The target is an SdpA family antimicrobial peptide system protein from Nocardioides.

Target sequence: MSRLLGRRWLLPAVVVGCLLVGGWWWSHPDVLDEEYGGSMRAAPVAWREGSVFSVGLTDPGHFPADGTLRLRSIAVHFSKAPEEDPTVEVLRCREVRTEGGGTLAVGALHRRPPREHECVAAEAGTVLGPEHQLVAVLHPGSPGRYRIAGLTIGYRLDRAHLWRTGTETMSTSVSVGFRE

Starting binder: MKIDLKRDEDSDDGIYEFEVHYKGKRYRARLYPGDNYVELYSDEDDDIYAQMFYSKITEENVVKIAKDFVKLFFDI

Co-folded model of the target and the binder:
Amino acid sequence: MSRLLGRRWLLPAVVVGCLLVGGWWWSHPDVLDEEYGGSMRAAPVAWREGSVFSVGLTDPGHFPADGTLRLRSIAVHFSKAPEEDPTVEVLRCREVRTEGGGTLAVGALHRRPPREHECVAAEAGTVLGPEHQLVAVLHPGSPGRYRIAGLTIGYRLDRAHLWRTGTETMSTSVSVGFRE
Amino acid sequence: MKIDLKRDEDSDDGIYEFEVHYKGKRYRARLYPGDNYVELYSDEDDDIYAQMFYSKITEENVVKIAKDFVKLFFDI
């Protein structure tokens, strides 16, 4: 009697343990588990209509090569701004291969990303791969100081025969000033 | 185009500096091989006008990288 009960317990316990481990693995993808802790202060420039500031929000090679990652949602976070809802667009840009033998990616620019980066709007359904970078383009509506604190994305990752969804926050501190 | 790179001999990582003259304005630039990026500075302060990441900077390719940065950033 007790040996049969002991074997019965072992099978359910193994199944439950596998489901818990599998569930934890499925709900905690580490694909985008990078926290960015760096800070940067861009040179202030005179504000004018049409001013823009671009900043790369992900490092080169951040996104996986061994699956398909699709964007589901995106939000840029400001910790400081002289207006209530700063206008910001997010682009998927491509790393540029150069004559120097490496790749070039956007850091911080007082302009839109160069055409060579082939940037497109980053929207739900946008595919993100290892050659891609997410870039925020700020369109300041007024003079003053802006600080970008980071980016939150929701995504779906399809790998082999499995798929996972997740949300990741990439923290940063990038400030830029626009003088009157 | 010719870029006169100067190596900072006081730095263990070999930071490189050069100047860029574009449309009558002078910019200072630095390349950081240890940190894989290039920066453009204001002469009047240490604030950054532009920064771009570069996957690998070596003594053998640093001049080409500086040229690539100037071409790409200034749309030349």
């Amino acid at each position: 009697m007790s040996r049969l009960l002991g074997r019965r317990w072992l099978l359910p316990a193994v199944v439950v343990g596998c489901l818990l481990v599998g569930g934890w693995w499925w709900s905690h993808p580490d694909v985008l588990d990078e926290e960015y802790g760096g800070s940067m202060r861009a040179a202030p420039v005179a504000w004018r209509e049409g001013s823009v500031f671009s900043v790369g929000l992900t490092d080169p090679g951040h996104f996986p090569a061994d699956g398909t990652l699709r964007l589901r949602s995106i939000a840029v976070h400001f910790s400081k701004a002289p207006e209530e809802d700063p206008t910001v667009e997010v682009l998927r840009c491509r790393e540029v291969r150069t004559e120097g033998g490496g790749t070039l990616a956007v850091g911080a620019l007082h302009r839109r990303p160069p055409r060579e980066h082939e940037c497109v709007a980053a929207e739900a359904g946008t595919v993100l791969g290892p050659e891609h970078q997410l870039v925020a383009v700020l369109h300041p509506g007024s003079p003053g100081r802006y600080r970008i604190a980071g980016l939150t994305i929701g995504y779906r990752l399809d790998r082999a025969h499995l798929w996972r969804t997740g949300t990741e926050t990439m923290s940063t501190s990038v400030s830029v000033g626009f003088r009157e | 185009m010719k870029i006169d790179l100067k190596r900072d001999e006081d730095s263990d990582d070999g930071i490189y500096e050069f100047e860029v003259h574009y449309k009558g304005k002078r910019y200072r630039a630095r390349l950081y091989p240890g940190d894989n990026y290039v920066e453009l500075y204001s002469d009047e302060d240490d604030d950054i006008y532009a920064q771009m990441f570069y996957s690998k900077i070596t003594e053998e390719n640093v001049v080409k990288i500086a040229k690539d940065f100037v071409k790409l950033f200034f749309d030349i």

Every structure and binding outcome here is predicted by computation, not measured.

Changing binder alanine 50 to proline, glutamine 51 to alanine, phenylalanine 53 to leucine and phenylalanine 73 to glutamate makes predicted binding weaker. No reliable complex emerges. Originally, the backbones of Gln51 and Phe53 hydrogen-bond to the target's Gly107, Ala108 and Ala105, and proline may distort this binder strand. The starting design remains the template on which replacements are made.

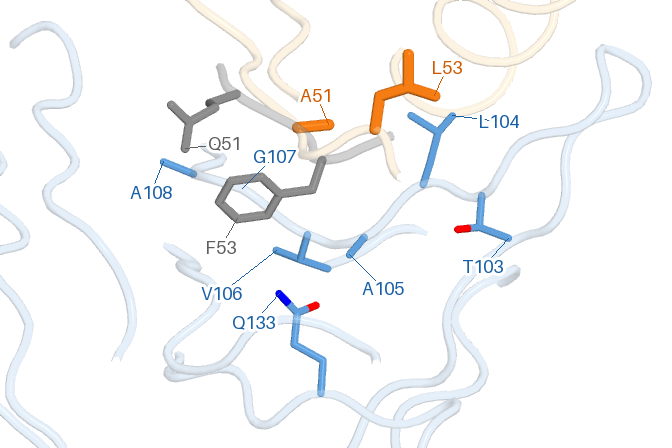
Phenylalanine 53 to leucine and glutamine 51 to alanine near target Ala105 to Ala108, with old side chains gray, new ones orange and target residues blue. Here and below, any dashes link polar atoms that lie close in one sampled model; the text goes by what most predictions agree on, which may be fewer bonds.

Modelling arginine 30 to glutamate with aspartate 68 to glutamate gives essentially unaltered binding. Position 30 stays off the interface. The longer Glu68 loses hydrogen bonds to the target's Thr98 and Gly100 but keeps one to the Glu99 backbone, which may suffice. Neither replacement is kept.

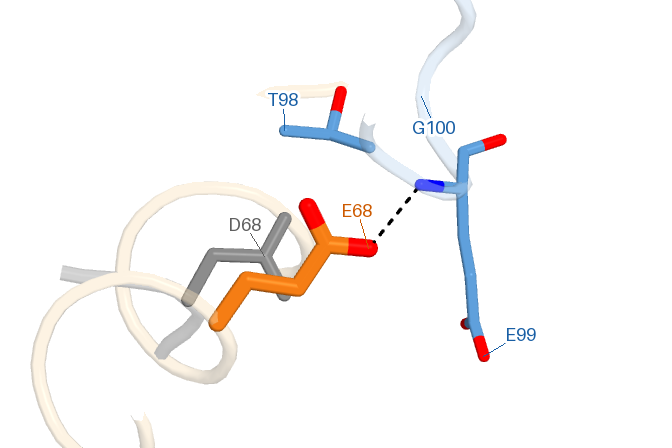
Aspartate 68 to glutamate, with target Thr98, Glu99 and Gly100.

Together, aspartate 47 to glutamate, isoleucine 48 to leucine, methionine 52 to lysine and lysine 64 to arginine probably impair binding severely. The binder finds no dependable placement. Met52 lies against the target's Leu104 and Leu109, so a charge on that greasy surface is a plausible culprit.

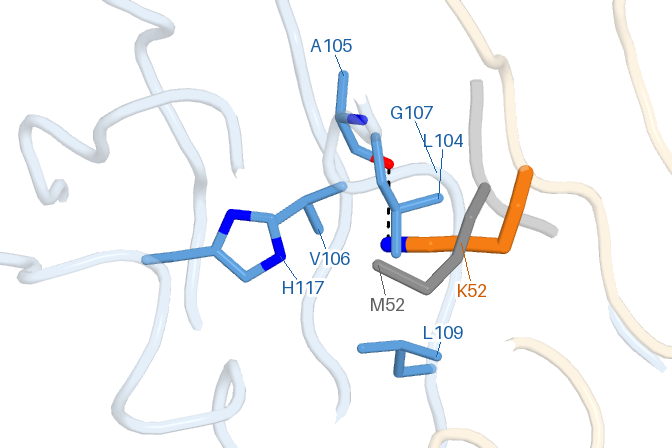
Methionine 52 to lysine, with target Leu104 and Leu109.

Isoleucine 48 to threonine is predicted to roughly preserve the template's affinity. The loop's backbone hydrogen bond to the target's Ala43 gives way to glancing contact with Ala43 and His110, suggesting that this bond is dispensable here. Isoleucine stays.

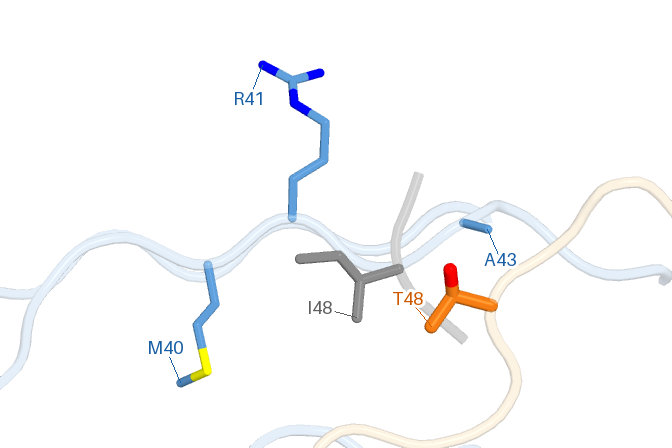
Isoleucine 48 to threonine, with target Met40, Arg41 and Ala43.

If serine 55 to threonine is introduced, the predicted verdict is improvement. Both residues hydrogen-bond to the backbone of the target's Thr103, so the contacts do not explain the gain. Threonine's extra methyl group may steady the binder loop while preserving the hydroxyl. Thr55 enters the template.

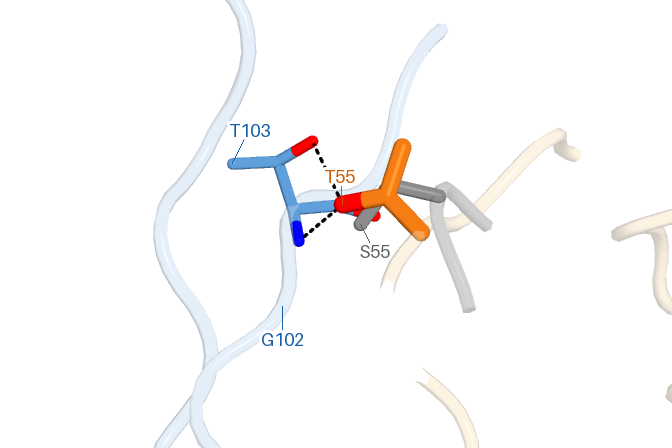
Serine 55 to threonine, with target Gly102 and Thr103.

In this binder, aspartate 47 to tryptophan with phenylalanine 69 to lysine greatly impairs modelled binding. No convincing complex forms. A bulky ring replaces a small loop residue that originally rests on the target's Ala43 and Pro44, while a charge replaces a helix residue grazing its Leu104. Either could be responsible.

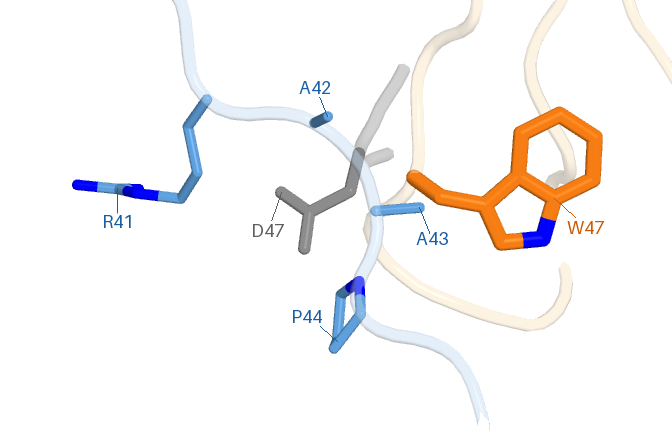
Aspartate 47 to tryptophan, overlaid on the earlier design's pose, with target Ala43 and Pro44.

Aspartate 47 to leucine plus alanine 50 to methionine makes predicted binding much weaker. Again the placement is uncertain. Ala50 only brushes the target's Ala108 and Leu109, and there may be no room for methionine. Losing Asp47 could matter too, since all three steps replacing it fare badly, though always alongside other changes.

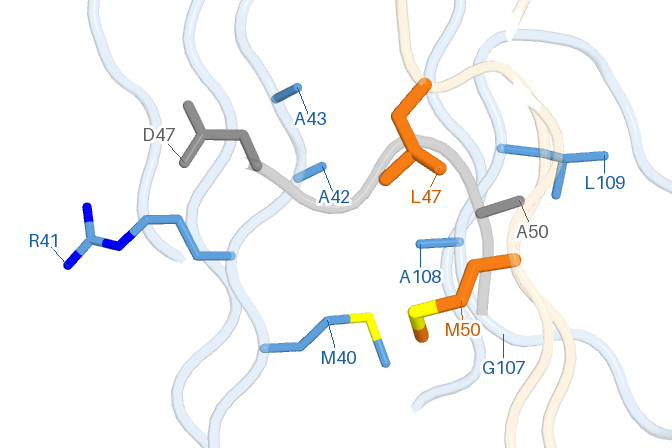
Alanine 50 to methionine and aspartate 47 to leucine, with target Ala43, Ala108 and Leu109.

For tyrosine 49 to isoleucine, glutamine 51 to valine, aspartate 68 to histidine and phenylalanine 69 to valine, the model gives strongly impaired binding. Val51 keeps the strand's backbone bonds and gains contact with the target's Met40. However, Ile49 loosens against target Ala43, His68 loses the hydrogen bond to target Glu99, and Val69 no longer reaches target Leu104. These losses may add up.

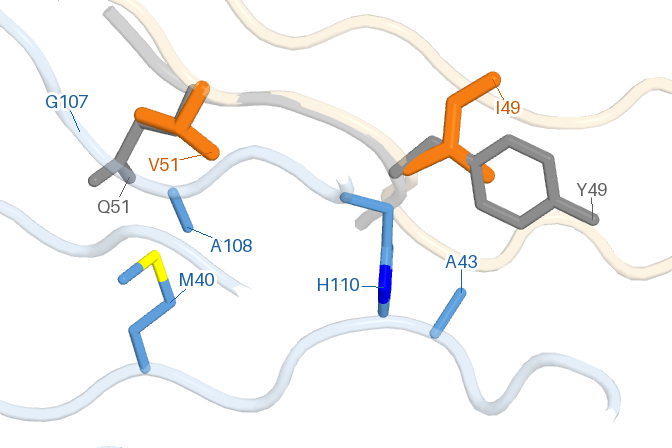
Glutamine 51 to valine and tyrosine 49 to isoleucine, with target Met40, Ala43, Gly107 and Ala108.

Alanine 50 to serine with phenylalanine 53 to asparagine probably impairs binding. Ser50 settles against the target's Leu109, and Asn53 keeps the backbone bond to its Ala105, but the ring's contact with target Val106 and Gly107 disappears. Binder Ile48 and Thr55 also lose hydrogen bonds. A polar residue may cover this nonpolar stretch poorly. The template is unchanged.

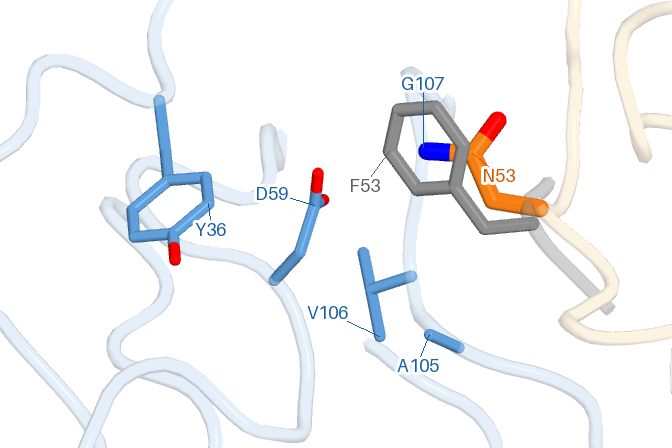
Phenylalanine 53 to asparagine, with target Ala105, Val106 and Gly107.

Phenylalanine 73 to tyrosine, compared with the template, is predicted to enhance affinity. Either ring lies against the target's Leu109 and Arg111, with a backbone hydrogen bond to Arg111. The added hydroxyl shows no new bond, so the cause is unclear, although binder Asp68 no longer sits close to the like charge of target Glu99. Tyr73 is carried forward.

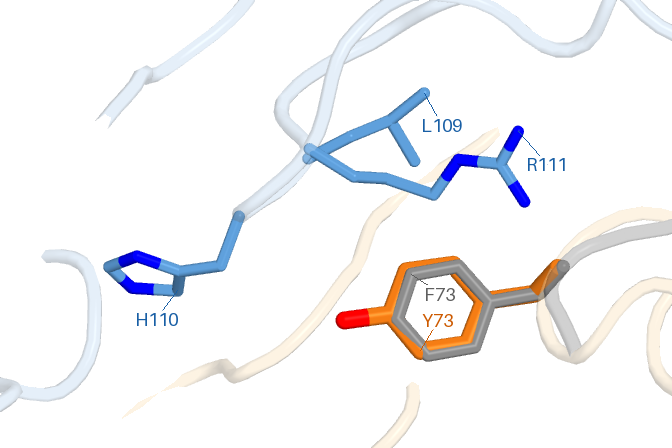
Phenylalanine 73 to tyrosine, with target Leu109, His110 and Arg111.

With isoleucine 48 to arginine, tyrosine 49 to arginine, threonine 55 to glutamate and leucine 72 to glutamine, the computed verdict is severe impairment. No trustworthy arrangement is found. Leu72 covers the target's Val96, Leu104 and Pro114, a patch likely to disfavor polar glutamine, and Glu55 lacks threonine's hydroxyl. The individual costs cannot be separated.

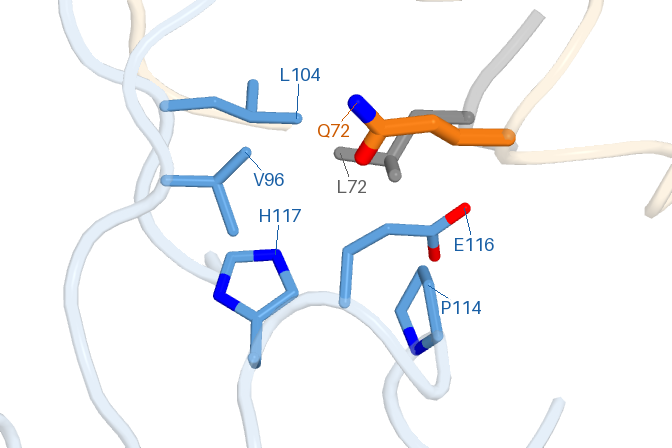
Leucine 72 to glutamine, with target Val96, Leu104, Pro114 and Glu116.

Introduced together, phenylalanine 53 to proline, tyrosine 54 to leucine, threonine 58 to arginine and isoleucine 65 to leucine improve predicted binding. Pro53 trades the target's Pro60, Val106 and Gly107 for Met40 and Ala105, keeping the backbone bond to Ala105, which proline can accept through its carbonyl. Leu54 and Leu65 make firmer contact with target Leu104 and Gly100, respectively, while Arg58 stays clear of the target. A closer nonpolar fit may outweigh binder Gln51's lost bond to target Gly107. All four join the template, with none individually credited.

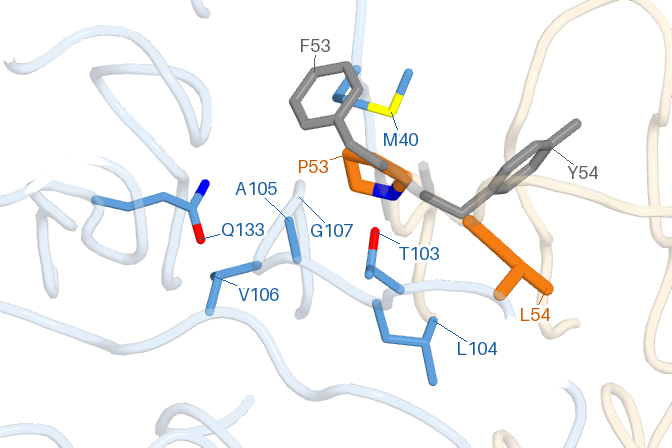
Phenylalanine 53 to proline and tyrosine 54 to leucine, with target Met40, Leu104 and Ala105.

Phenylalanine 74 to leucine makes modelled binding much weaker. The ring only skims the target's Arg111, and leucine has no lasting contact, but neighboring binder Asp75 loses its hydrogen bonds and packing with target Arg115. Phe74 may therefore hold the end of the binder helix in position, and it stays.

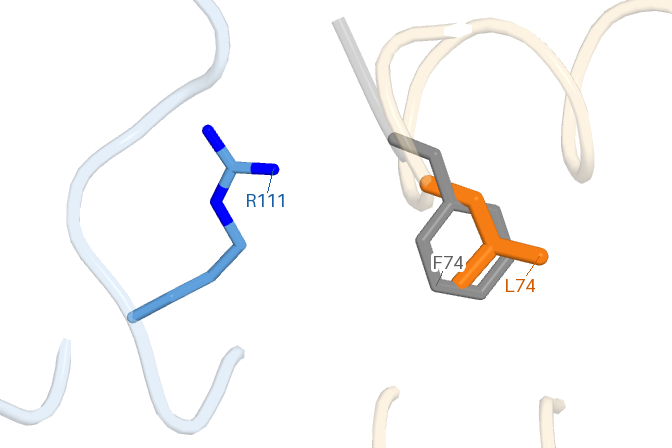
Phenylalanine 74 to leucine, with target Arg111.

The prediction for valine 38 to phenylalanine, proline 53 to valine, leucine 65 to glutamine and aspartate 68 to asparagine is sharply impaired binding. Phe38 loses a faint contact with the target's Leu104, Val53 gives up target Met40, and Gln65 leaves target Gly100. Asn68 removes a like-charge pairing with target Glu99 but also loses the hydrogen bonds to that loop, which may matter more. Binder Asp75 loses its bonds to target Arg115 as well.

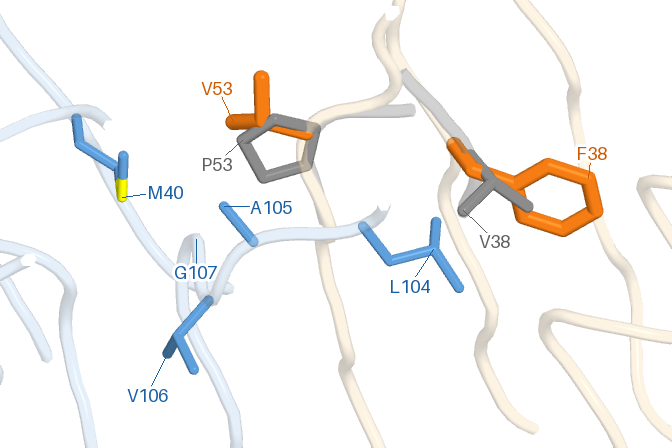
Proline 53 to valine and valine 38 to phenylalanine, with target Met40, Leu104 and Ala105.

Tyrosine 37 to phenylalanine, leucine 54 to asparagine, asparagine 61 to glutamate and aspartate 75 to methionine together probably damage binding badly. The complex cannot be placed reliably. Methionine cannot reproduce Asp75's salt bridges to the target's Arg111 and Arg115, Asn54 puts a polar group by target Leu104, and Glu61 cannot donate a side-chain hydrogen bond to target Gly100. Any of these could contribute.

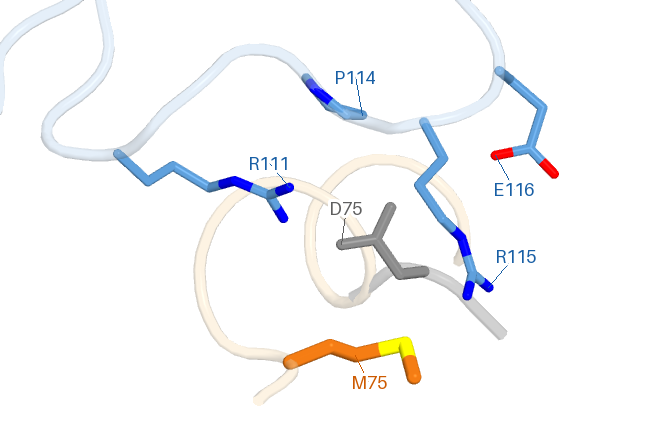
Aspartate 75 to methionine, overlaid on the earlier design's pose, with target Arg111 and Arg115.

Lysine 71 to arginine is expected to leave affinity about the same. Lys71 pairs with the target's Glu99 in the starting design, but in this template neither residue holds a target contact, which likely explains the indifference. Lysine stays.

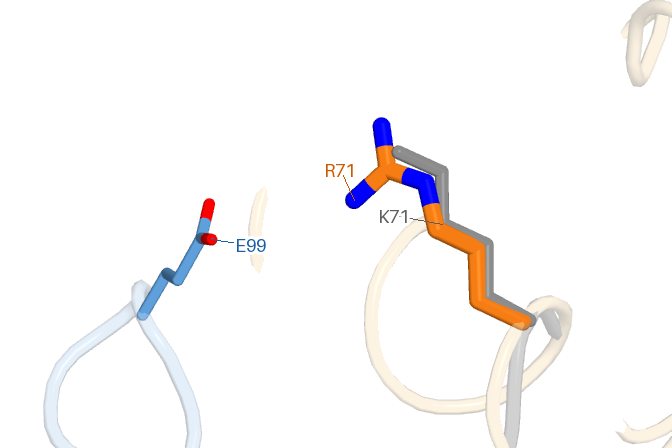
Lysine 71 to arginine, with target Glu99.

If tyrosine 49 to leucine and leucine 72 to isoleucine are introduced, the predicted verdict is improvement. Leu49 keeps the backbone bond to the target's His110. Ile72 still covers target Val96, Leu104, Pro114 and Glu116, giving up His117, while binder Met52 regains target Leu104. Better shared packing around Leu104 may explain the gain, though neither replacement is tested alone. Both are kept.

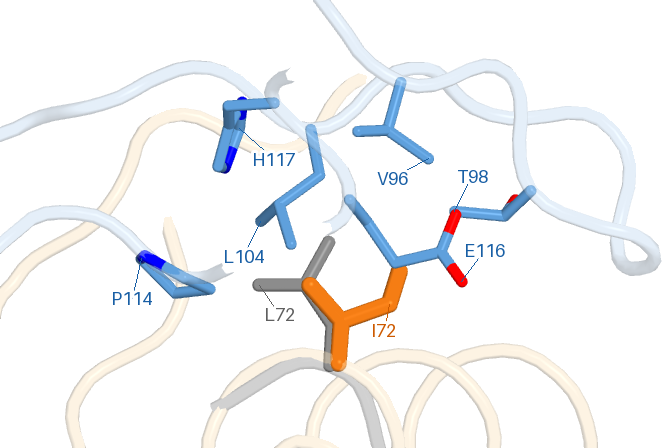
Leucine 72 to isoleucine, with target Val96, Leu104, Pro114 and Glu116.

This template is the best design overall, with a confidently modelled interface and far better predicted binding than the start.

Final binder: MKIDLKRDEDSDDGIYEFEVHYKGKRYRARLYPGDNYVELYSDEDDDILAQMPLTKIREENVVKLAKDFVKIYFDI

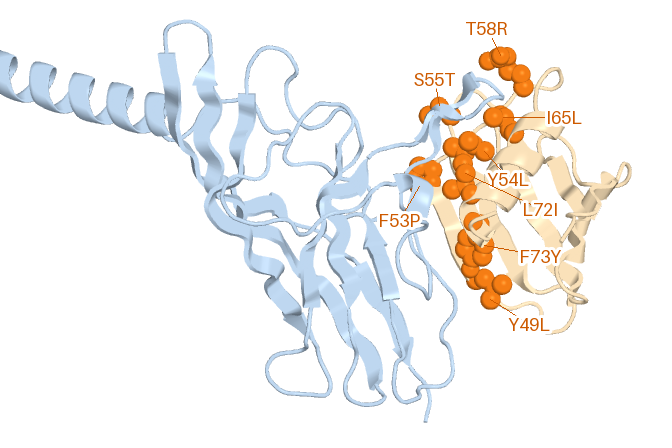
The final complex, with the target pale blue, the binder pale orange and side chains that differ from the start as orange spheres.

The predictions favor a binder whose residues 49 to 55 pair through their backbone with the target's Thr103, Ala105, Ala108 and His110, with small alanine at 50, proline at 53 against target Met40, and threonine at 55. They favor nonpolar Met52, Leu54, Phe69 and Ile72 around the target's Leu104, and Tyr73 against its Leu109 and Arg111. At the edges, they favor binder Asn61 and an acidic residue at 68 bonding to the backbone of target Glu99 and Gly100, and binder Asp75 engaging target Arg111 and Arg115, apparently supported by Phe74.

The clearest replacement to avoid is phenylalanine 74 to leucine. On the less certain evidence of combined changes, the predictions also disfavor charged or strongly polar side chains on the Leu104 patch, replacing binder Asp47 or Ala50, and removing the binder's acids at 68 and 75.